User: The target is Complex 1 LYR protein domain-containing protein, from Brassicaceae: MVSKSQVLSLCRSLLRTGRQYNDYNIRSYVKRRTLDGFRMNKSLTDPSKVNEAYAEGKAQLEVAERVLKVYLAYPPKTKNIMELKLQ

The starting antibody Fv, numbered sequentially along each chain: VH: EVQLVESGGGLVQPGGSLRLSCAASGFTIRRYAMHWVRQAPGKGLEWVAYINTFYGETYYADSVKGRFTISADTSKNTAYLQMNSLRAEDTAVYYCARGLTGSFFPFLGIGYWGQGTLVTVSS VL: DIQMTQSPSSLSASVGDRVTITCRASQSINIFLAWYQQKPGKAPKLLIYSIPLLQSGVPSRFSGSRSGTDFTLTISSLQPEDFATYYCQQSMIGSPYTFGQGTKVEIK

Folding the sequences together gives this model.
């Protein structure tokens, strides 16, 4: 069963991921969306729906972390993608 | 399984109105961005509208602003496109679509698509 | 609005060929570019998001890259099922989403 502690940990991880973007508009939007998603999950009471929402949130965190790694590897200059392909 | 089923397409006169529906299953539409994308016969894809139902945020392509309204009823898990003042140029297959991920990460592509509903605007 | 310009509009290729499609953005879209495949009579299918990331179930012969505002979809060894039309699409926050005009990949 998904605990409140697990939900809070997920929320913190999403917020941490969003804070790593340089662009203020992206950071602000991701922060707002994460907090709203937490509020939506907070109101769920059916254990089955809570488990489903948590699983969806974990999947979204995985995607967000993968996208952040790409973001950090692809600076505005052209160098990073070519270096990654040579490995 | 994520499914999107469009309905409400048909033949309509110029200046007329039509409402498209998109019944969603396998996910809750309040947690995802919903899109309408159209494709005129023999032409490319044109993004039409976007809604984030949690915030009520909407965006429209310039070609439809003031004429089309995207909306949703989260209790029915259904998105809508109200199309007014229709023109011949609006003739297209209209796809309902869902963002790849939820509202937490808005900068990704469109992950899931319906099969489309045809709208024909002809006198 | 951010304009997405694809090239070429069409190309002919044989099974086994390496195929490259380019999409240019009129301004910076960071990494927020996606590629779609569409077969006649079917809805589009997402192939790639955020430049190089493959959607689940997409074969590894598809790859994406960026140089500045130029984005490239590459099919390393074209297969019979890859004959389709390909679209790029930008998804920058605060802008309407826009698609490129499409590139039709035809059998030679």
């Amino acid at each position: 069963m998904v605990s409140k502690s697990q939900v809070l940990s997920l929320c913190r991880s999403l917020l941490r991921t969003g804070r790593q973007y340089n662009d203020y508009n992206i950071r602000s939007y991701v922060k707002r969306r994460t907090l709203d998603g937490f509020r939506m999950n907070k109101s769920l009471t059916d254990p089955s729906k809570v488990n489903e929402a948590y699983a969806e949130g974990k999947a979204q965190l995985e995607v967000a972390e993968r996208v952040l790694k790409v973001y950090l590897a692809y600076p505005p200059k052209t160098k990073n993608i070519m270096e990654l392909k040579l490995q | 399984e994520v499914q999107l089923v469009e309905s409400g397409g048909g033949l309509v006169q110029p200046g007329g109105s039509l409402r498209l529906s998109c019944a969603a299953s396998g996910f809750t539409i309040r947690r995802y961005a919903m899109h309408w994308v159209r494709q005129a016969p023999g032409k490319g894809l044109e993004w039409v509208a976007y809604i984030n139902t949690f915030y009520g945020e909407t965006y429209y392509a310039d070609s439809v602003k003031g004429r089309f309204t995207i909306s949703a009823d989260t209790s029915k898990n259904t998105a809508y496109l109200q199309m007014n003042s229709l023109r011949a140029e609006d003739t297209a297959v209209y796809y309902c679509a869902r963002g790849l991920t939820g509202s937490f990460f808005p900068f990704l592509g469109i992950g899931y698509w319906g099969q489309g509903t045809l709208v024909t605007v002809s006198s | 609005d951010i304009q997405m310009t694809q090239s070429p509009s069409s190309l002919s290729a044989s099974v086994g060929d390496r195929v490259t499609i380019t999409c240019r953005a009129s301004q910076s879209i960071n990494i927020f570019l996606a590629w779609y495949q569409q077969k006649p009579g079917k809805a589009p299918k997402l192939l790639i998001y955020s430049i190089p990331l493959l959607q689940s179930g997409v074969p590894s012969r598809f790859s994406g890259s960026r140089s500045g505002t130029d984005f490239t979809l590459t099919i390393s060894s074209l297969q019979p099922e890859d004959f389709a039309t390909y679209y790029c699409q930008q998804s920058m926050i605060g802008s309407p989403y826009t698609f490129g005009q499409g590139t039709k990949v035809e059998i030679k």

Reply: All structures here are computed, as is every verdict on whether a change strengthens, weakens or maintains binding.

User: What does heavy F105W with light Y97W do?

Reply: Predicted affinity rises, and this becomes the working design. In CDR-H3, F105 lies against target V30 and V67; tryptophan keeps both and adds Y21 and V63, suggesting that its larger ring fills this hydrophobic patch better. Light 97, in CDR-L3, has no lasting target contact either way, though its contribution cannot be separated.

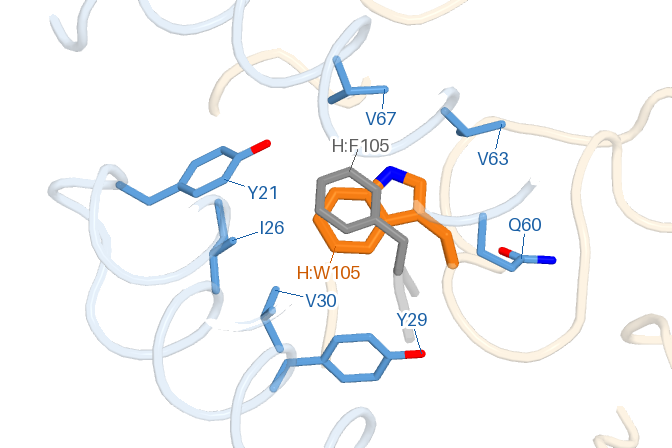
Heavy F105W near target Y21, V30, V63 and V67, with the old side chain gray, the new one orange and target residues blue. These views use one predicted model apiece and draw its polar contacts as dashes; a bond that most other predictions lack is treated as absent in the text.

User: What about heavy Y55F/W105F with light I31F?

Reply: It scores far below the working design. In CDR-H2, removing the Y55 hydroxyl costs a hydrogen bond to the backbone of target R33. Heavy F105 gives up target Y21 and V67, and neighboring F104 loses L14 and V30. Light F31, in CDR-L1, adds target I26, apparently too little to compensate.

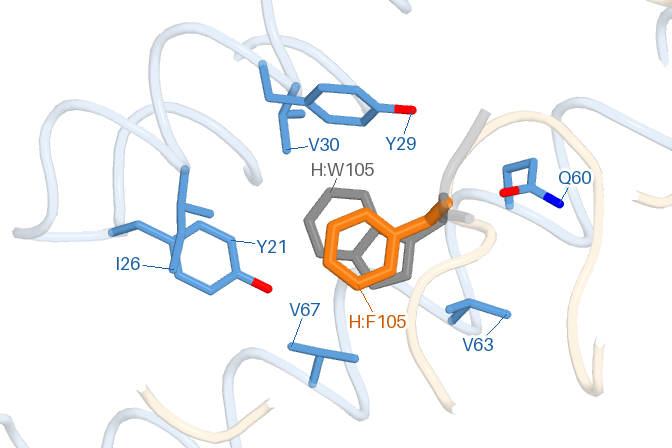
Heavy W105F near target Y21, V30, V63 and V67.

User: And heavy L108I with light L53V?

Reply: Predicted affinity falls. Heavy 108, in CDR-H3, touches target V67 either way. In CDR-L2, L53 rests on target R66 and V70, whereas valine only grazes V70, so it may be too short. Light Y49 also loses its hydrogen bond to target R66.

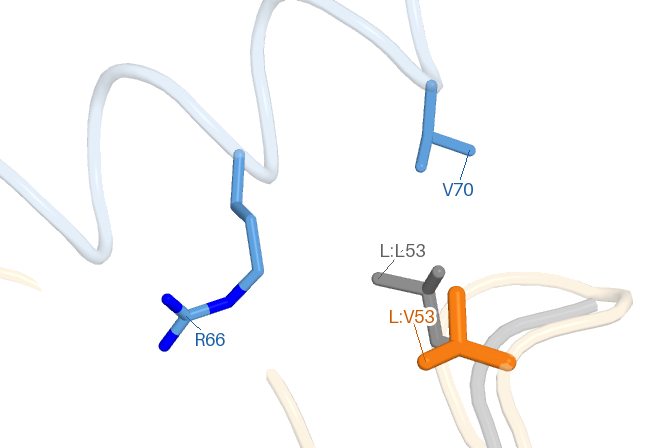
Light L53V beside target R66 and V70.

User: How does heavy S103K/P106T with light I51V fare?

Reply: It is computed to be favorable and becomes the working design. Two CDR-H3 residues that hardly met the target gain polar partners: K103 forms a salt bridge with E56, and T106 a hydrogen bond with Y29. Light 51, in CDR-L2, stays against target Y74. The new bonds plausibly help, but neither is tested alone.

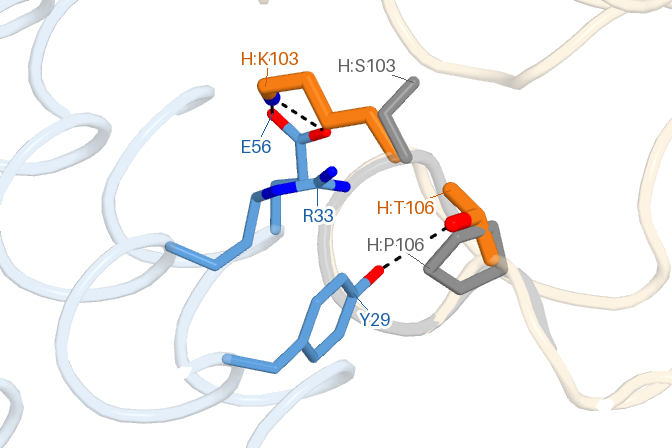
Heavy S103K/P106T with target Y29, R33 and E56.

User: What follows from heavy Y55I/T106V?

Reply: This design scores below the working one. Y55 covers target R33, D36, G37 and M40 and bonds to the R33 backbone; isoleucine retains only D36. V106 lacks threonine's hydroxyl but still meets target Y29, including through a backbone hydrogen bond. Losing the tyrosine looks the likelier cost.

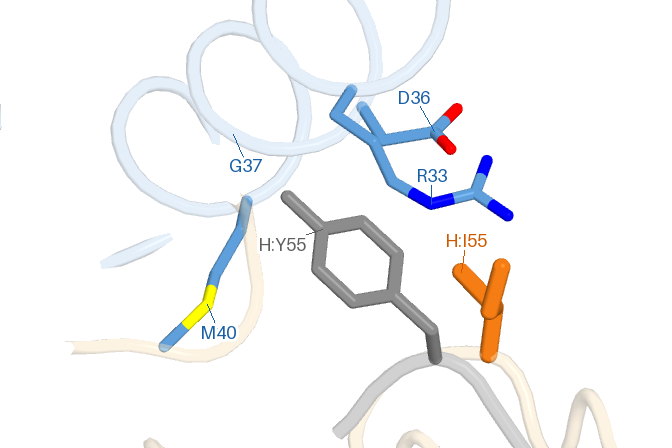
Heavy Y55I near target R33, D36, G37 and M40.

User: And heavy K103A/W105F?

Reply: Predicted affinity is about unchanged, so the working design stays. Alanine drops the salt bridge to target E56. Phenylalanine leaves target Y21, V30 and V63, but keeps A64 and a backbone bond to Q60, and gains V67. Neither lysine nor tryptophan seems indispensable here, despite the lost contacts.

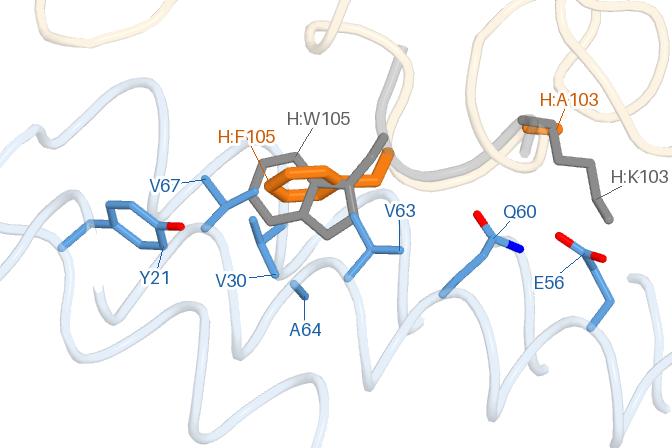
Heavy K103A/W105F with target Y21, V30, E56, Q60, V63, A64 and V67.

User: What does heavy T106V/F107M do?

Reply: It scores level with the working design and is not kept. Valine loses the hydrogen bond to target Y29, while methionine, also in CDR-H3, lies against Y29 as phenylalanine did. That bond and the ring at 107 both appear replaceable, unless the effects cancel.

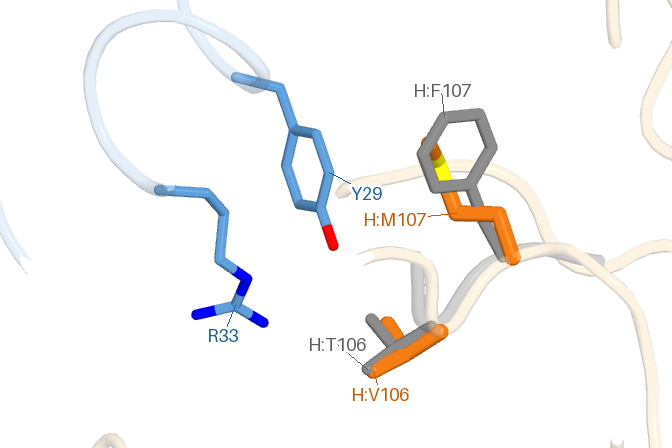
Heavy T106V/F107M beside target Y29 and R33.

User: How about heavy T101G/K103A?

Reply: The pair is computed to be unfavorable. In CDR-H3, glycine trades threonine's packing on target V63 for a backbone bond to Q60, and the E56 salt bridge disappears again. Since K103A was tolerated alongside W105F, suspicion falls on glycine, which removes a side chain and may loosen the loop.

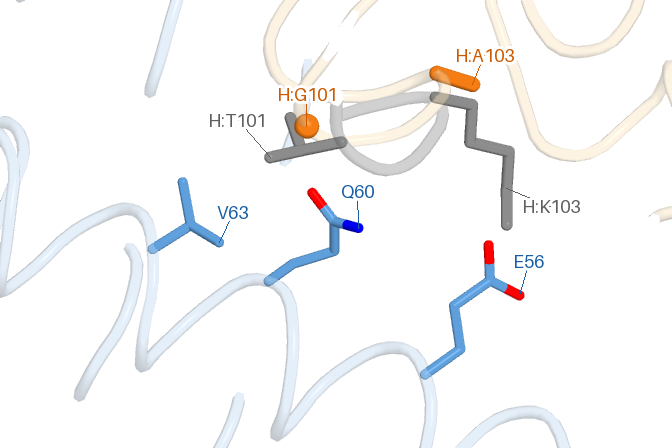
Heavy T101G/K103A with target E56, Q60 and V63.

User: And heavy R31K alone?

Reply: Predicted affinity holds steady, and R31 stays. In CDR-H1, both side chains form a salt bridge with target E52 and lie against E56, so either positive residue seems to suit this acidic patch.

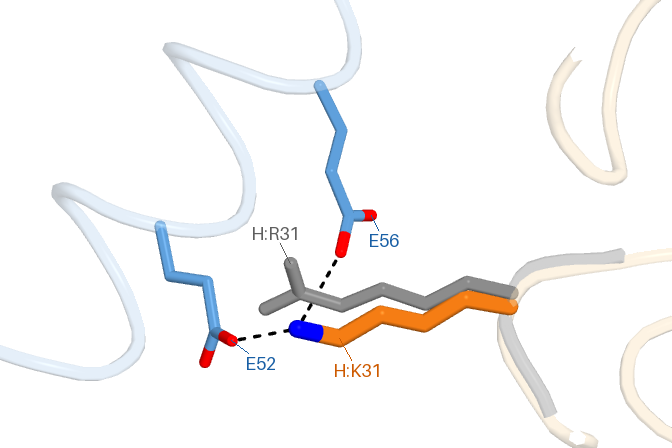
Heavy R31K beside target E52 and E56.

User: What about heavy F107H with light M92D?

Reply: It scores above the working design and replaces it. Histidine keeps the packing on target Y29, and light 92, in CDR-L3, has no stable target contact before or after. Heavy F104 gains a backbone bond to target R33, while W105 gains I26 and Y29 but loses its Q60 bond. The benefit may come indirectly, from how the loop settles.

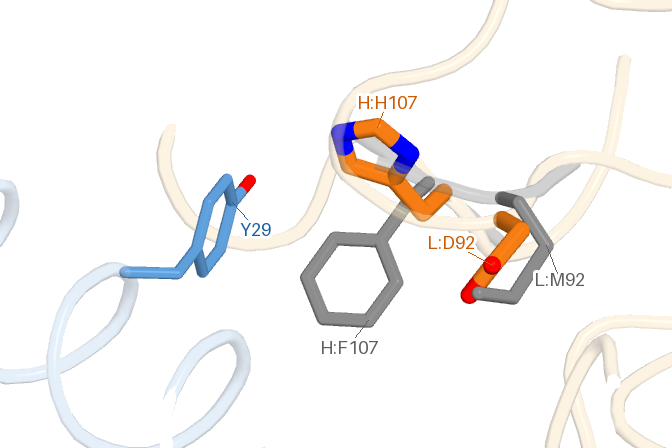
Heavy F107H and light M92D, with target Y29.

User: What happens with heavy Y55N and light F32G?

Reply: Predicted affinity falls sharply. Asparagine just brushes target D36, losing tyrosine's packing on R33 and M40 and its bond to the R33 backbone. In CDR-L1, glycine removes the ring that lay on target I26. Stripping two aromatic contacts together probably explains the drop.

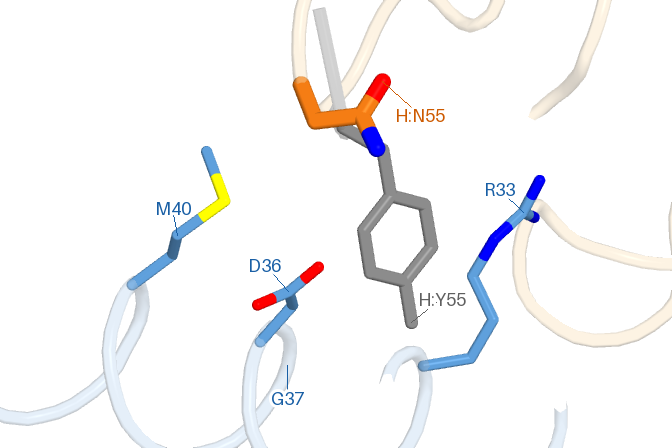
Heavy Y55N near target R33, D36, G37 and M40.

User: And heavy Y55E with light N30H/Y49Q?

Reply: This is computed to be strongly unfavorable. Glutamate forms a salt bridge with target R33, but sacrifices the ring's packing and puts negative charge near D36, which likely repels it. Light H30, in CDR-L1, preserves the hydrogen bond to target D23, whereas framework Q49 loses the one to target R66.

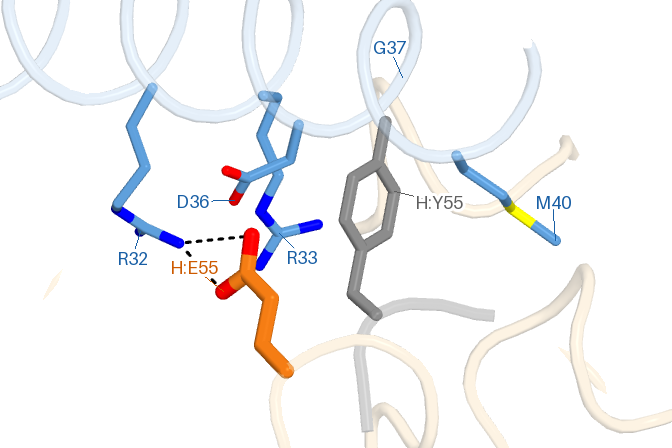
Heavy Y55E near target R32, R33, D36, G37 and M40.

User: What does heavy L100N do?

Reply: Predicted affinity rises, making this the working design. Neither residue at this CDR-H3 position makes steady contact with the target, and heavy W105 even loses target V63. The contacts do not explain the gain; an effect on loop shape is only a guess.

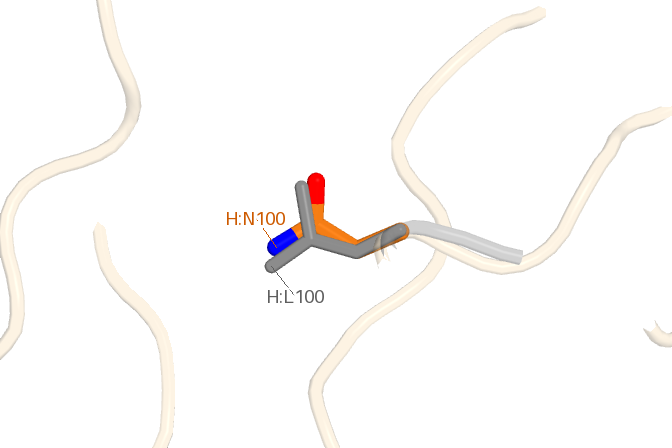
Heavy L100N, with no target residue close enough to draw.

User: And heavy Y55P?

Reply: It scores below the working design. Proline touches only target D36, giving up R33 and M40, and the salt bridges from heavy R31 to target E52 and heavy K103 to target E56 vanish. Heavy R30 picks up target M40, seemingly not enough. This lone substitution supports tyrosine's importance, though proline may also distort the loop.

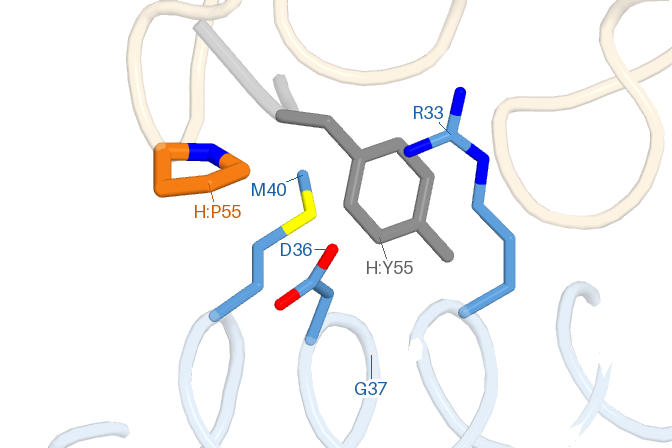
Heavy Y55P near target R33, D36, G37 and M40.

User: How does heavy F104Y/L108Y with light I31R fare?

Reply: It scores far below the working design, and the complex cannot be modelled reliably, so the new contacts are unknown. Beforehand, heavy F104 nestles among target L14, V30, R33, T34 and Q60, heavy L108 meets V67, and light I31 meets V70 and Y71. Extra bulk or polarity may suit these largely hydrophobic sites poorly, but no single substitution can be blamed.

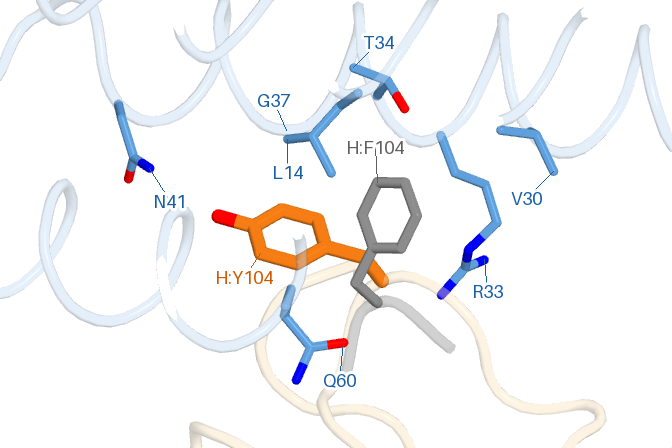
Heavy F104Y with target L14, V30, R33, T34, G37, N41 and Q60.

User: What about heavy R31G/Y55M/T101W?

Reply: Predicted affinity falls steeply. Glycine exchanges salt bridges to target E52 and E56 for a backbone bond to R33, and methionine keeps only D36. Tryptophan adds target Q60 to V63, but heavy Y50 and E57 both lose their polar links to target R33. The losses probably outweigh the added packing.

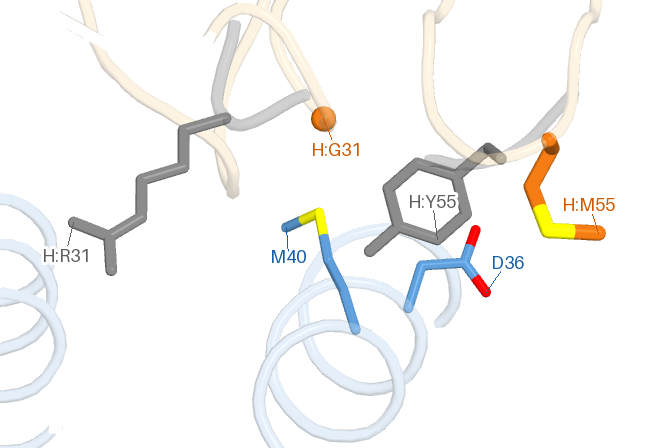
Heavy R31G/Y55M with target D36 and M40, the old binder laid onto the new pose.

User: And heavy K103S/W105F/T106P?

Reply: Restoring these starting residues is computed to be very unfavorable. Serine loses the salt bridge to target E56, phenylalanine keeps Y29 but not I26, V30, A64 or V67, and proline loses hydrogen bonds to Y29 and R33. Other replacements at these positions were tolerated, so the losses may compound, or proline, lacking a backbone NH, may fit this loop badly.

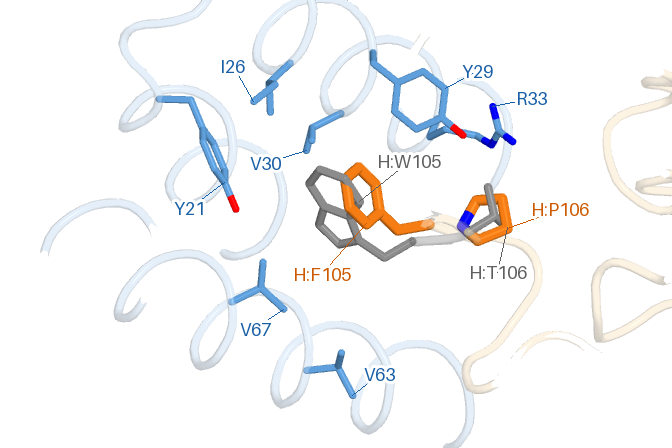
Heavy W105F/T106P near target I26, Y29, V30, R33 and V67.

User: What does heavy Y50M with light F32A do?

Reply: Predicted affinity falls. In CDR-H2, methionine cannot reproduce tyrosine's hydrogen bond to target R33, and light A32 no longer reaches target I26. Heavy T106 also loses its R33 bond. Either ring's removal could be responsible.

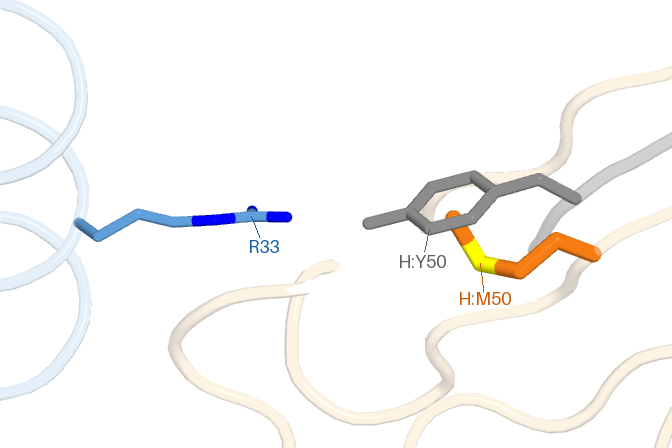
Heavy Y50M beside target R33.

User: Which design is best overall?

Reply: The one carrying heavy L100N/S103K/F105W/P106T/F107H and light I51V/M92D/Y97W. Its predicted affinity is far above the start's, with a confidently modelled interface.

Its sequence: VH: EVQLVESGGGLVQPGGSLRLSCAASGFTIRRYAMHWVRQAPGKGLEWVAYINTFYGETYYADSVKGRFTISADTSKNTAYLQMNSLRAEDTAVYYCARGNTGKFWTHLGIGYWGQGTLVTVSS VL: DIQMTQSPSSLSASVGDRVTITCRASQSINIFLAWYQQKPGKAPKLLIYSVPLLQSGVPSRFSGSRSGTDFTLTISSLQPEDFATYYCQQSDIGSPWTFGQGTKVEIK

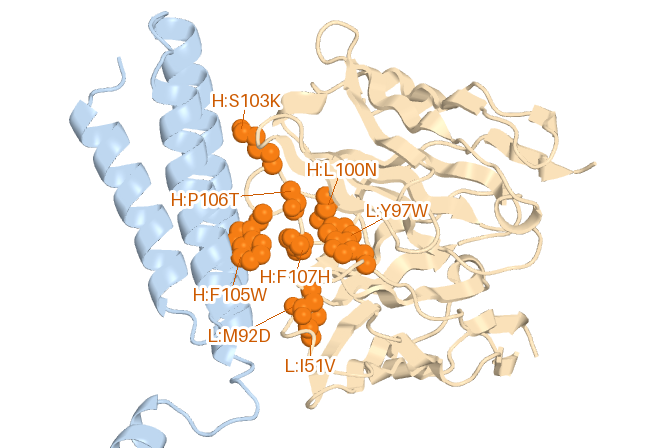
The final complex, target pale blue and binder pale orange, with side chains that differ from the start as orange spheres.

User: What does this target want from a binder?

Reply: The predictions favor hydrophobic packing across its helices, edged by polar bonds. In CDR-H3, that means F104 against target L14, V30 and T34, a large aromatic at 105, preferably tryptophan, over I26, V30 and V67, and T101 and L108 on V63 and V67. Light I31, F32 and L53 extend the packing across target I26, V70 and Y71.

Target R33 is best met by heavy Y50, Y55 and E57, and every design replacing Y55 scores lower. The acidic E52 and E56 suit arginine or lysine at heavy 31 and lysine at 103, though the latter can be spared. Target Y29 accepts threonine or valine at heavy 106 and varied side chains at 107, with histidine in the best design.

The predictions argue against negative charge beside target D36, shrinking light 32 or 53, and jointly adding bulk and polarity at the hydrophobic sites, although this evidence comes from combined substitutions. They also favor asparagine over leucine at heavy 100, so positions without a steady target contact can matter too.